The target is an FAD/NAD(P)-binding domain-containing protein from Acetobacter, or possibly one domain of it.

Target sequence: MISTLSSGKSNEEANARDCVIFEVGSVAGARLALALARDAGVAPVLLSPPDAACFMGSPWWLALMAAVRDEEESVTGAPAFIDILDCGAQAGRAVAALGLGQARIILHPDCPQHRQAGVLAASLNAEMFSHRPEVYITAADLRAGRVSAALLLSSGRLSGDGSRGGLTERG

Starting minibinder sequence: MSEIEKKLLKILRKYGISGDKEERLIRILKVLLENVDVDKSEILNEIESVDESLSKEEKFFKIQDILMAQFFKN

Folding the sequences together gives this model.
């Protein structure tokens, strides 16, 4: 019948430039973000609340993401997504998250052991970013219904040569 | 394979740790040895001192913690 539009997920550079970052803190928020991403045809990134590893803990985030992935496995056409846990400037929280299998973390450069954490992350095939992205959809905006697929499509065109994806890669 | 890697493998297999978990711990050790001047005998002593009554999973996390802590020693 009709071929599905190829995701192009094998091209990491192109996907990083075409993503929309959503801050989420619940299954409901994540569900909404993924539905919006699907409707807008953008690659979703699920970002934890600021300092979430410090205030809620990494087990909470991993369980939240596992629950979201379990739910999305039963949804036809669900977009593939990556997730990122914000560890603030706390190397101990980053280490705990990495040890539990978290694939992507943010650890701020204010951390005295930032370099050592980066070497450890690499040993685990994990990614460590130095900064929270500058541009993303807040959990508050999602909850309030201030974001639509149409808004994402217009914002993508406006930020096509700007700060879309805003995430500083480590490495 | 280095002598400490061989010794770690022997300990892991004694504890029933294999597959992806074994591979992960060896990978951490390899990167550790490349980046940190470690006391190899002290690390092995700590790993061998893990409580034998712990479950296989608990032993894995204890050993992982011992190795990961080495990246942050003063």
């Amino acid at each position: 019948m009709i071929s599905t539009l190829s995701s192009g997920k094998s091209n990491e550079e192109a996907n990083a430039r075409d993503c929309v970052i959503f801050e989420v803190g619940s299954v409901a928020g994540a569900r909404l973000a993924l539905a919006l991403a699907r409707d807008a045809g953008v690659a979703p990134v699920l970002l934890s609340p600021p300092d979430a590893a410090c205030f809620m803990g990494s087990p909470w985030w991993l369980a939240l993401m596992a629950a979201v992935r379990d739910e999305e496995e039963s949804v036809t056409g669900a977009p593939a997504f990556i997730d990122i846990l914000d560890c603030g400037a706390q190397a101990g929280r980053a280490v705990a998250a990495l040890g539990l299998g978290q694939a992507r973390i943010i650890l701020h450069p204010d951390c005295p052991q930032h370099r050592q954490a980066g070497v450890l992350a690499a040993s685990l095939n994990a990614e460590m970013f130095s900064h929270r992205p500058e541009v993303y959809i807040t959990a508050a905006d999602l909850r309030a219904g201030r974001v639509s697929a149409a808004l994402l499509l217009s914002s993508g065109r406006l930020s096509g040569d700007g700060s879309r994806g805003g995430l500083t890669e480590r490495g | 394979m280095s002598e400490i890697e061989k010794k770690l493998l022997k300990i892991l297999r004694k504890y029933g740790i294999s597959g992806d978990k074994e591979e992960r711990l060896i990978r951490i050790l390899k990167v550790l040895l490349e980046n940190v001047d470690v006391d190899k005998s002290e690390i092995l002593n700590e790993i061998e001192s893990v409580d034998e009554s712990l479950s296989k999973e608990e032993k894995f996390f204890k050993i992982q913690d011992i190795l990961m802590a080495q990246f942050f020693k003063n």

All structures and binding effects here are model predictions, and experiments might show something different.

The first candidate, R27→S/F71→L, ranks far lower than the starting design, which remains the reference. Binder R27, on helix 2, hydrogen-bonds to target N125 and the backbone of S123, whereas the short serine only grazes S123. On helix 4, leucine trades the phenylalanine's packing against target V119 and L120 for V95 and Q116. Neighbouring contacts shift too: binder V31 moves from target S123 to L120, and binder N35 from V119 to a hydrogen bond with R115. The new contacts apparently do not make up for the old.

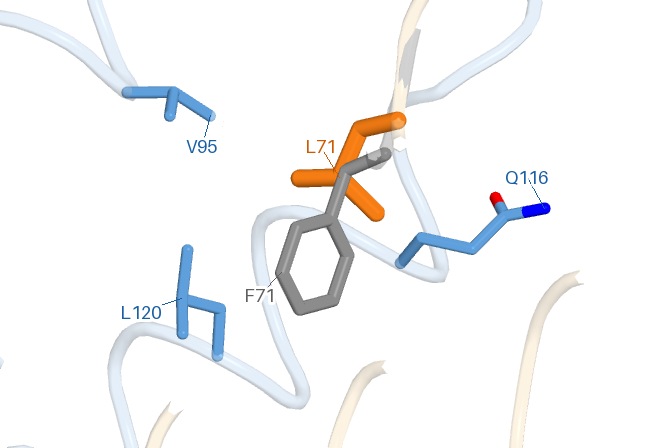
F71→L near target V95, Q116 and L120, with the old binder laid onto the new pose; close-ups show the old side chain in gray, the new in orange and the target in blue. The close-ups each come from a single predicted structure, whose polar contacts are dashed; some don't hold up in repeat predictions, and the text doesn't count them.

With R24→Y/F72→S, predicted binding is much weaker. In the reference, R24 on binder helix 2 hydrogen-bonds to the backbone of target L98 and lies against L124. F72, on helix 4, fills a site formed by target V95, Q113, Q116, A117 and L120. The candidate has no reliable pose, so its contacts are unknown, but serine is probably too small and polar to replace that ring.

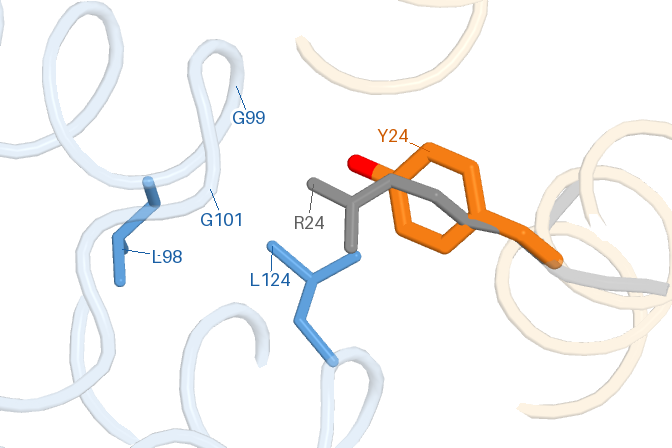
R24→Y laid onto the reference pose, with target L98, G99, G101 and L124.

F71→Y/F72→N is predicted to be severely damaging. These adjacent binder phenylalanines both rest on target L120, with F71 also covering V119. The edits add a hydroxyl to one ring and replace the other with a small amide, and the model can no longer place the binder with confidence. The cost of burying polar groups against a nonpolar surface is a plausible cause.

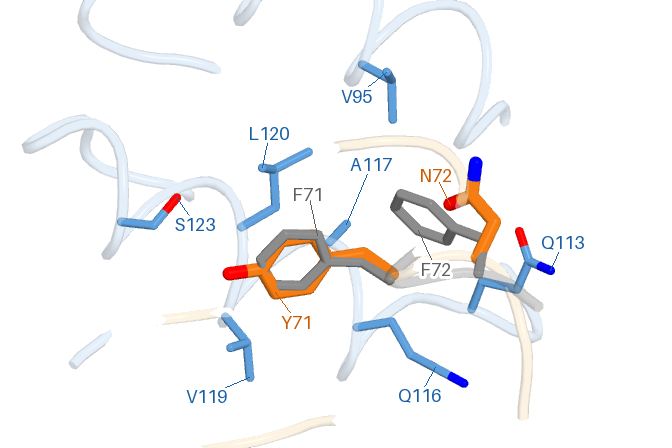
F71→Y/F72→N laid onto the reference pose, with target residues including V95, Q116, V119 and L120.

The candidate I28→H/N35→D ranks far below the reference. Both positions lie on binder helix 2, where I28 contacts target L124 and N35 contacts V119. Histidine puts a polar ring at an aliphatic contact, and aspartate puts a charge beside a valine. Either could be unfavorable, but no dependable pose emerges to distinguish them.

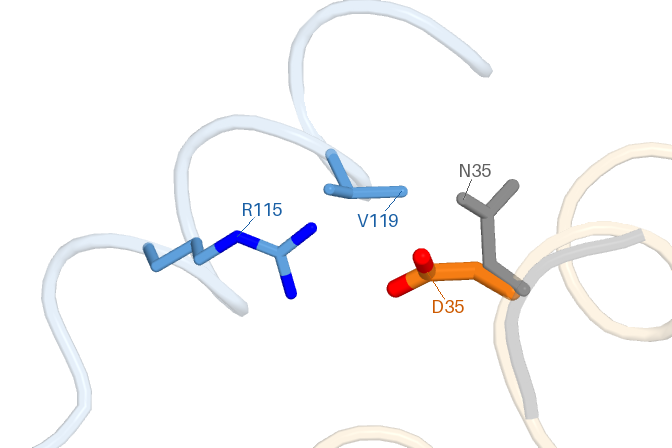
N35→D laid onto the reference pose, with target R115 and V119.

Predicted binding is much weaker for I28→Q/F72→L. The binder adopts a different pose, leaving behind the contacts of I28 with target L124 and of F72 with the site around V95 and L120. Binder Q28 instead hydrogen-bonds to the backbone of target F55 and touches M56, while binder L72 lies against target L64. The move suggests that these two side chains together cannot hold the original site, even though leucine is hydrophobic.

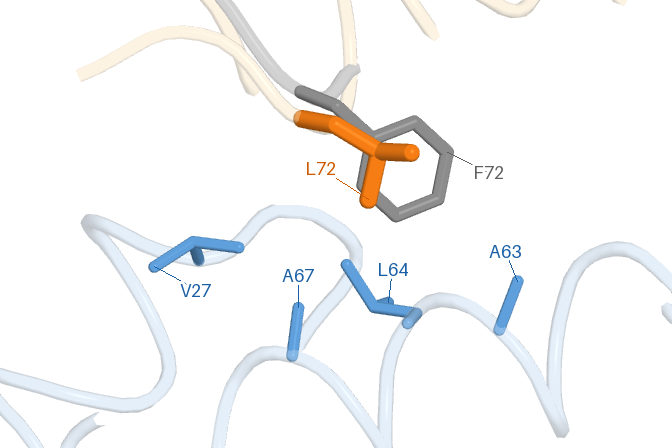
F72→L with the old binder laid onto the new pose, near target V27, A63, L64 and A67.

N35→I/F72→N also ranks far lower. Isoleucine might seem a good partner for target V119, which binder N35 touches, but the accompanying edit removes the broad packing of binder F72. The model finds no convincing pose. Since F72→N appeared in an earlier low-ranking pair, it is the likelier cause, and the effect of N35→I alone is unknown.

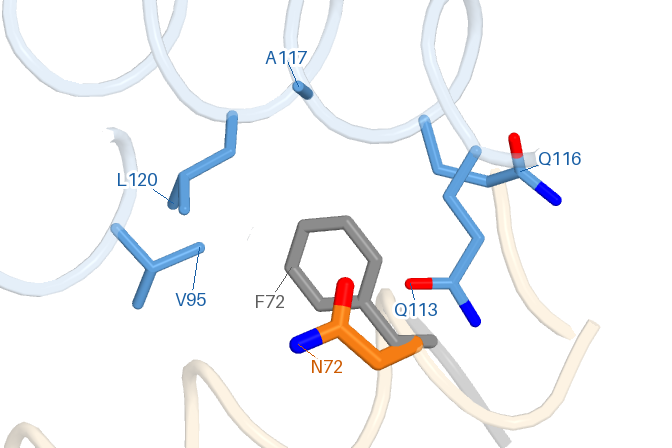
F72→N laid onto the reference pose, with target V95, Q113, Q116, A117 and L120.

For R27→L/F71→A, the prediction is heavy damage. Leucine cannot make the side-chain hydrogen bonds that binder R27 offers to target S123 and N125, and alanine leaves little of binder F71 to cover target V119 and L120. The binder's placement becomes uncertain, perhaps because both interface helices lose support at once.

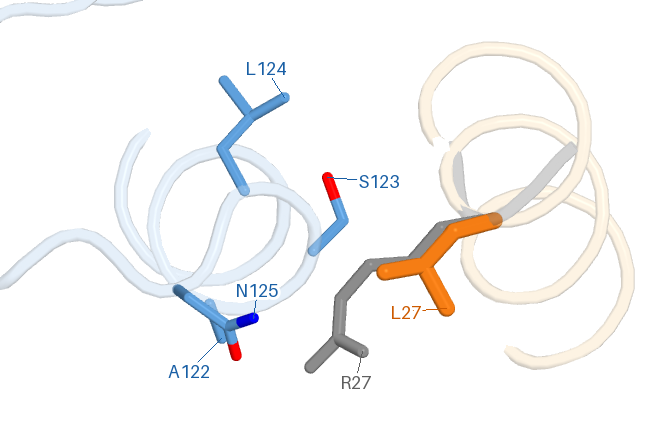
R27→L laid onto the reference pose, with target A122, S123, L124 and N125.

I4→T/I28→L ranks higher, and this candidate becomes the reference. Position 4, on binder helix 1, has no persistent contact with the target before or after the edit. At binder position 28, leucine packs against target L124 just as isoleucine did. Leucine keeps the size and nonpolar character, branches farther from the backbone and generally suits helices better, which may improve the fit. The contacts themselves do not explain the gain, and neither edit is tested alone.

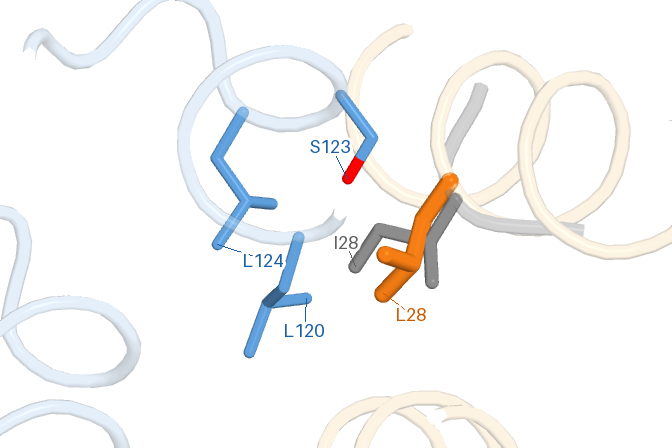
I28→L with target L120, S123 and L124.

D37→K/K59→R is predicted to be tolerated, ranking about level with the reference, and is not carried forward. The first edit reverses a charge in a binder loop, and the second keeps a positive charge on helix 4. Neither position makes lasting contact with the target in either design, which is consistent with the lack of effect.

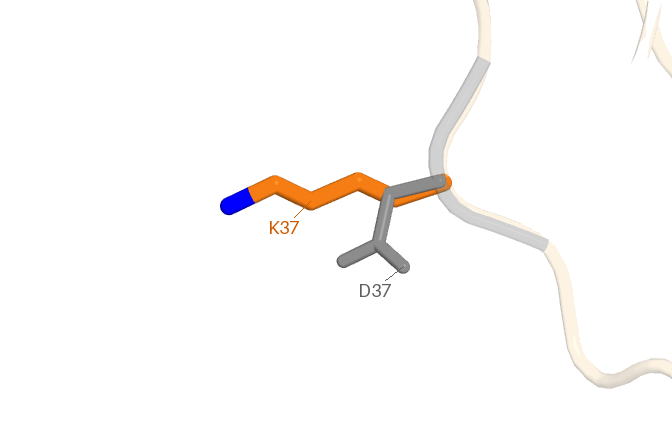
D37→K, with no target residue close enough to be drawn.

V31→T/M68→Q makes predicted binding much weaker. Binder V31, on helix 2, rests against target S123, while M68 on helix 4 lies across target V95, G99 and L120. Threonine roughly preserves the shape of valine, and glutamine the length of methionine, but both add polarity. No trustworthy pose results. An amide seems especially ill suited to the nonpolar surface under M68, though the pair does not isolate it.

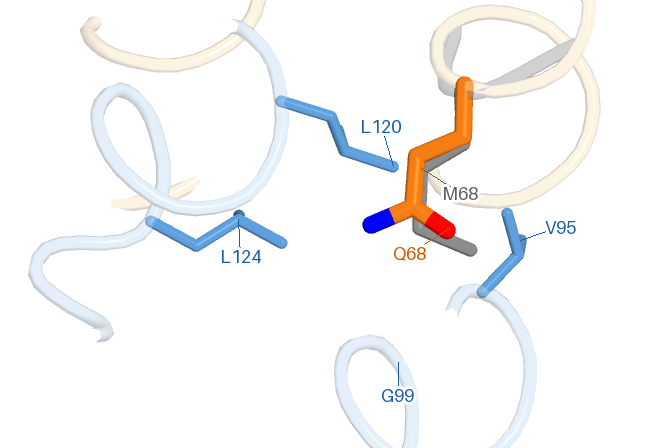
M68→Q laid onto the reference pose, with target V95, G99, L120 and L124.

The candidate L28→W/F71→Y ranks far lower than the reference. Both edits enlarge binder side chains that already meet the target, L28 at L124 and F71 at V119 and L120. The model cannot settle on a pose. Tryptophan may crowd the interface, and the tyrosine hydroxyl, present in a low-ranking pair once before, may lack a polar partner.

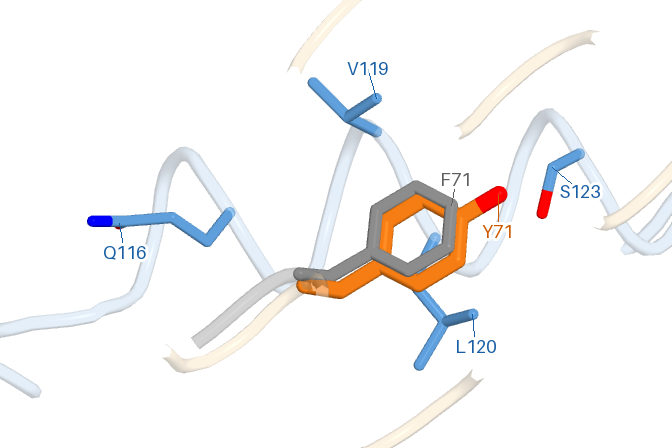
F71→Y laid onto the reference pose, with target Q116, V119, L120 and S123.

Q64→N/F72→K is predicted to be strongly damaging. Q64, on binder helix 4, lies against target G99 and hydrogen-bonds to its backbone. Asparagine keeps the amide but is one carbon shorter and may not reach. Lysine brings a flexible, charged chain to the place where binder F72 meets target V95, A117 and L120. Without a well-defined pose, both explanations remain inferences.

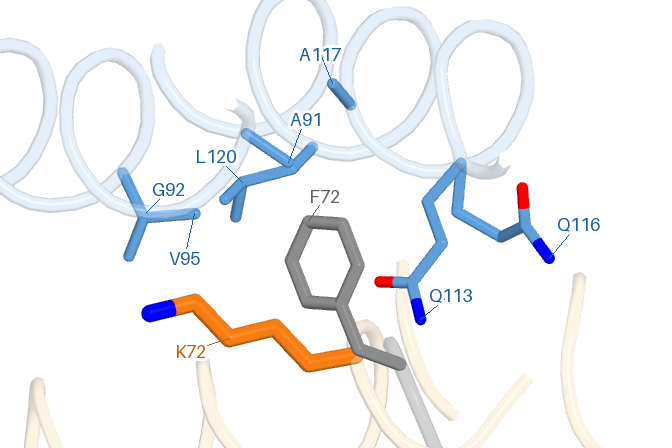
F72→K laid onto the reference pose, with target residues including V95, Q113, Q116, A117 and L120.

Predicted binding falls sharply with M68→I/F71→P. Both binder residues normally touch target L120, with M68 extending to V95 and G99 and F71 to V119. Isoleucine is nonpolar but shorter and more rigid than methionine. Proline removes the aromatic ring and lacks the backbone NH used in helical hydrogen bonding, so it may distort the end of helix 4. The resulting pose is too uncertain to read.

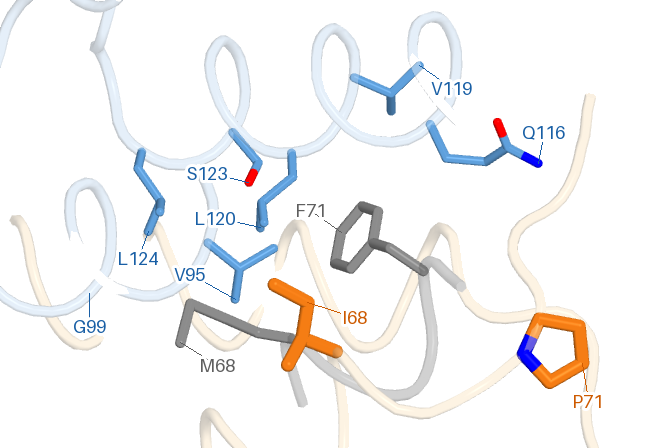
M68→I/F71→P laid onto the reference pose, with target residues including V95, G99, V119 and L120.

R27→N/F72→A falls far below the reference in rank. There, binder R27 both packs against and hydrogen-bonds to target S123 and N125, a reach that asparagine probably cannot match. Alanine would leave the site of binder F72, between target V95 and the helix bearing Q116 to L120, largely empty. The model offers no credible placement for this candidate.

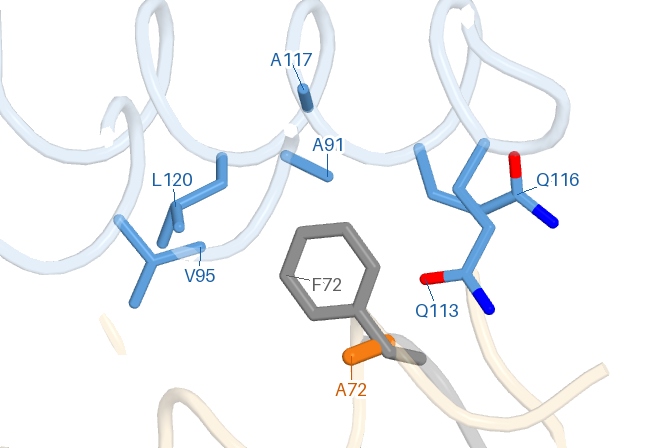
F72→A laid onto the reference pose, with target A91, V95, Q113, Q116, A117 and L120.

With Y15→H/V31→S, predicted binding is much stronger, and both edits are carried forward. Position 15, on binder helix 1, makes no stable target contact as either residue. Binder V31 only packed against target S123, whereas S31 keeps that contact and adds a hydrogen bond. Elsewhere, binder F61 gains packing against target L100, and binder R27 loses its contacts with N125. A small hydroxyl matched to the target serine is a plausible source of the gain, although Y15→H may contribute indirectly. The earlier threonine at position 31 also carried a hydroxyl, but it is bulkier and came with M68→Q.

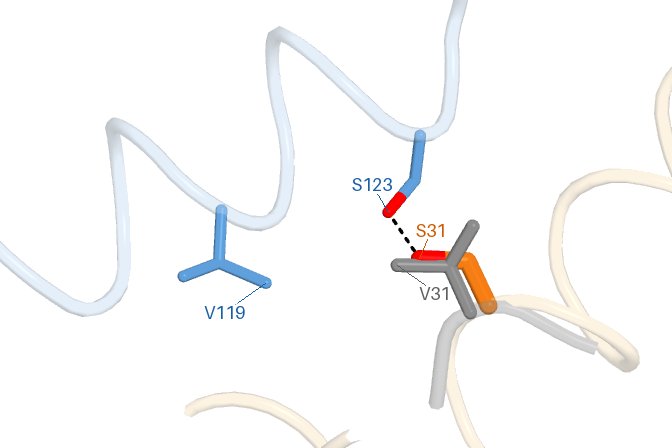
V31→S with target V119 and S123.

The best design overall carries I4→T/Y15→H/I28→L/V31→S. It ranks far higher than the starting design, and its interface is predicted with confidence.

Final sequence: MSETEKKLLKILRKHGISGDKEERLIRLLKSLLENVDVDKSEILNEIESVDESLSKEEKFFKIQDILMAQFFKN

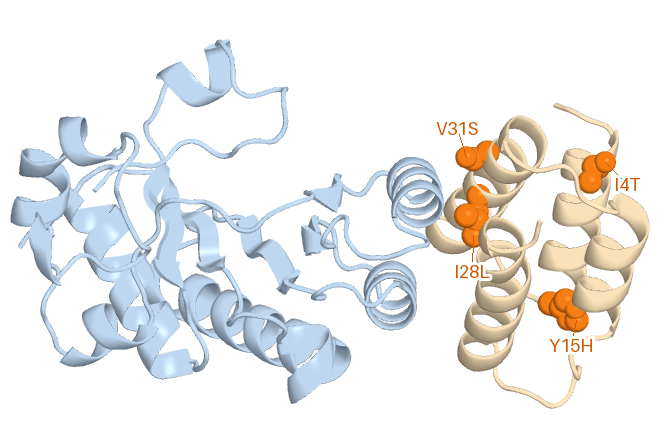
The final complex, with the target in pale blue, the binder in pale orange and the side chains that differ from the start as orange spheres.

Against this target, the predictions favor a hydrophobic face on binder helix 4. M68 covers target V95, G99 and L120, F71 covers V119, L120 and S123, and F72 fills the site bounded by V95, Q113, Q116, A117 and L120. On the same helix, F61 meets target L100 and Q64 hydrogen-bonds to the backbone of G99.

On binder helix 2, they favor a medium-sized aliphatic residue, L28, against target L124, and a small hydrogen-bonding residue, S31, against S123. Long polar side chains reach the target backbone, R24 at L98 and R27 at A122 and S123, while N35 rests on V119.

The predictions argue against replacing M68, F71 or F72, since every candidate that does so ranks far lower, even when the substitute is nonpolar. They also disfavor shortening R27 or Q64, replacing R24 with tyrosine, changing N35 to aspartate or isoleucine, and placing polar or bulky residues at position 28. Because all edits come in pairs, the case is strongest at binder positions 71 and 72, where the loss recurs with many different partners.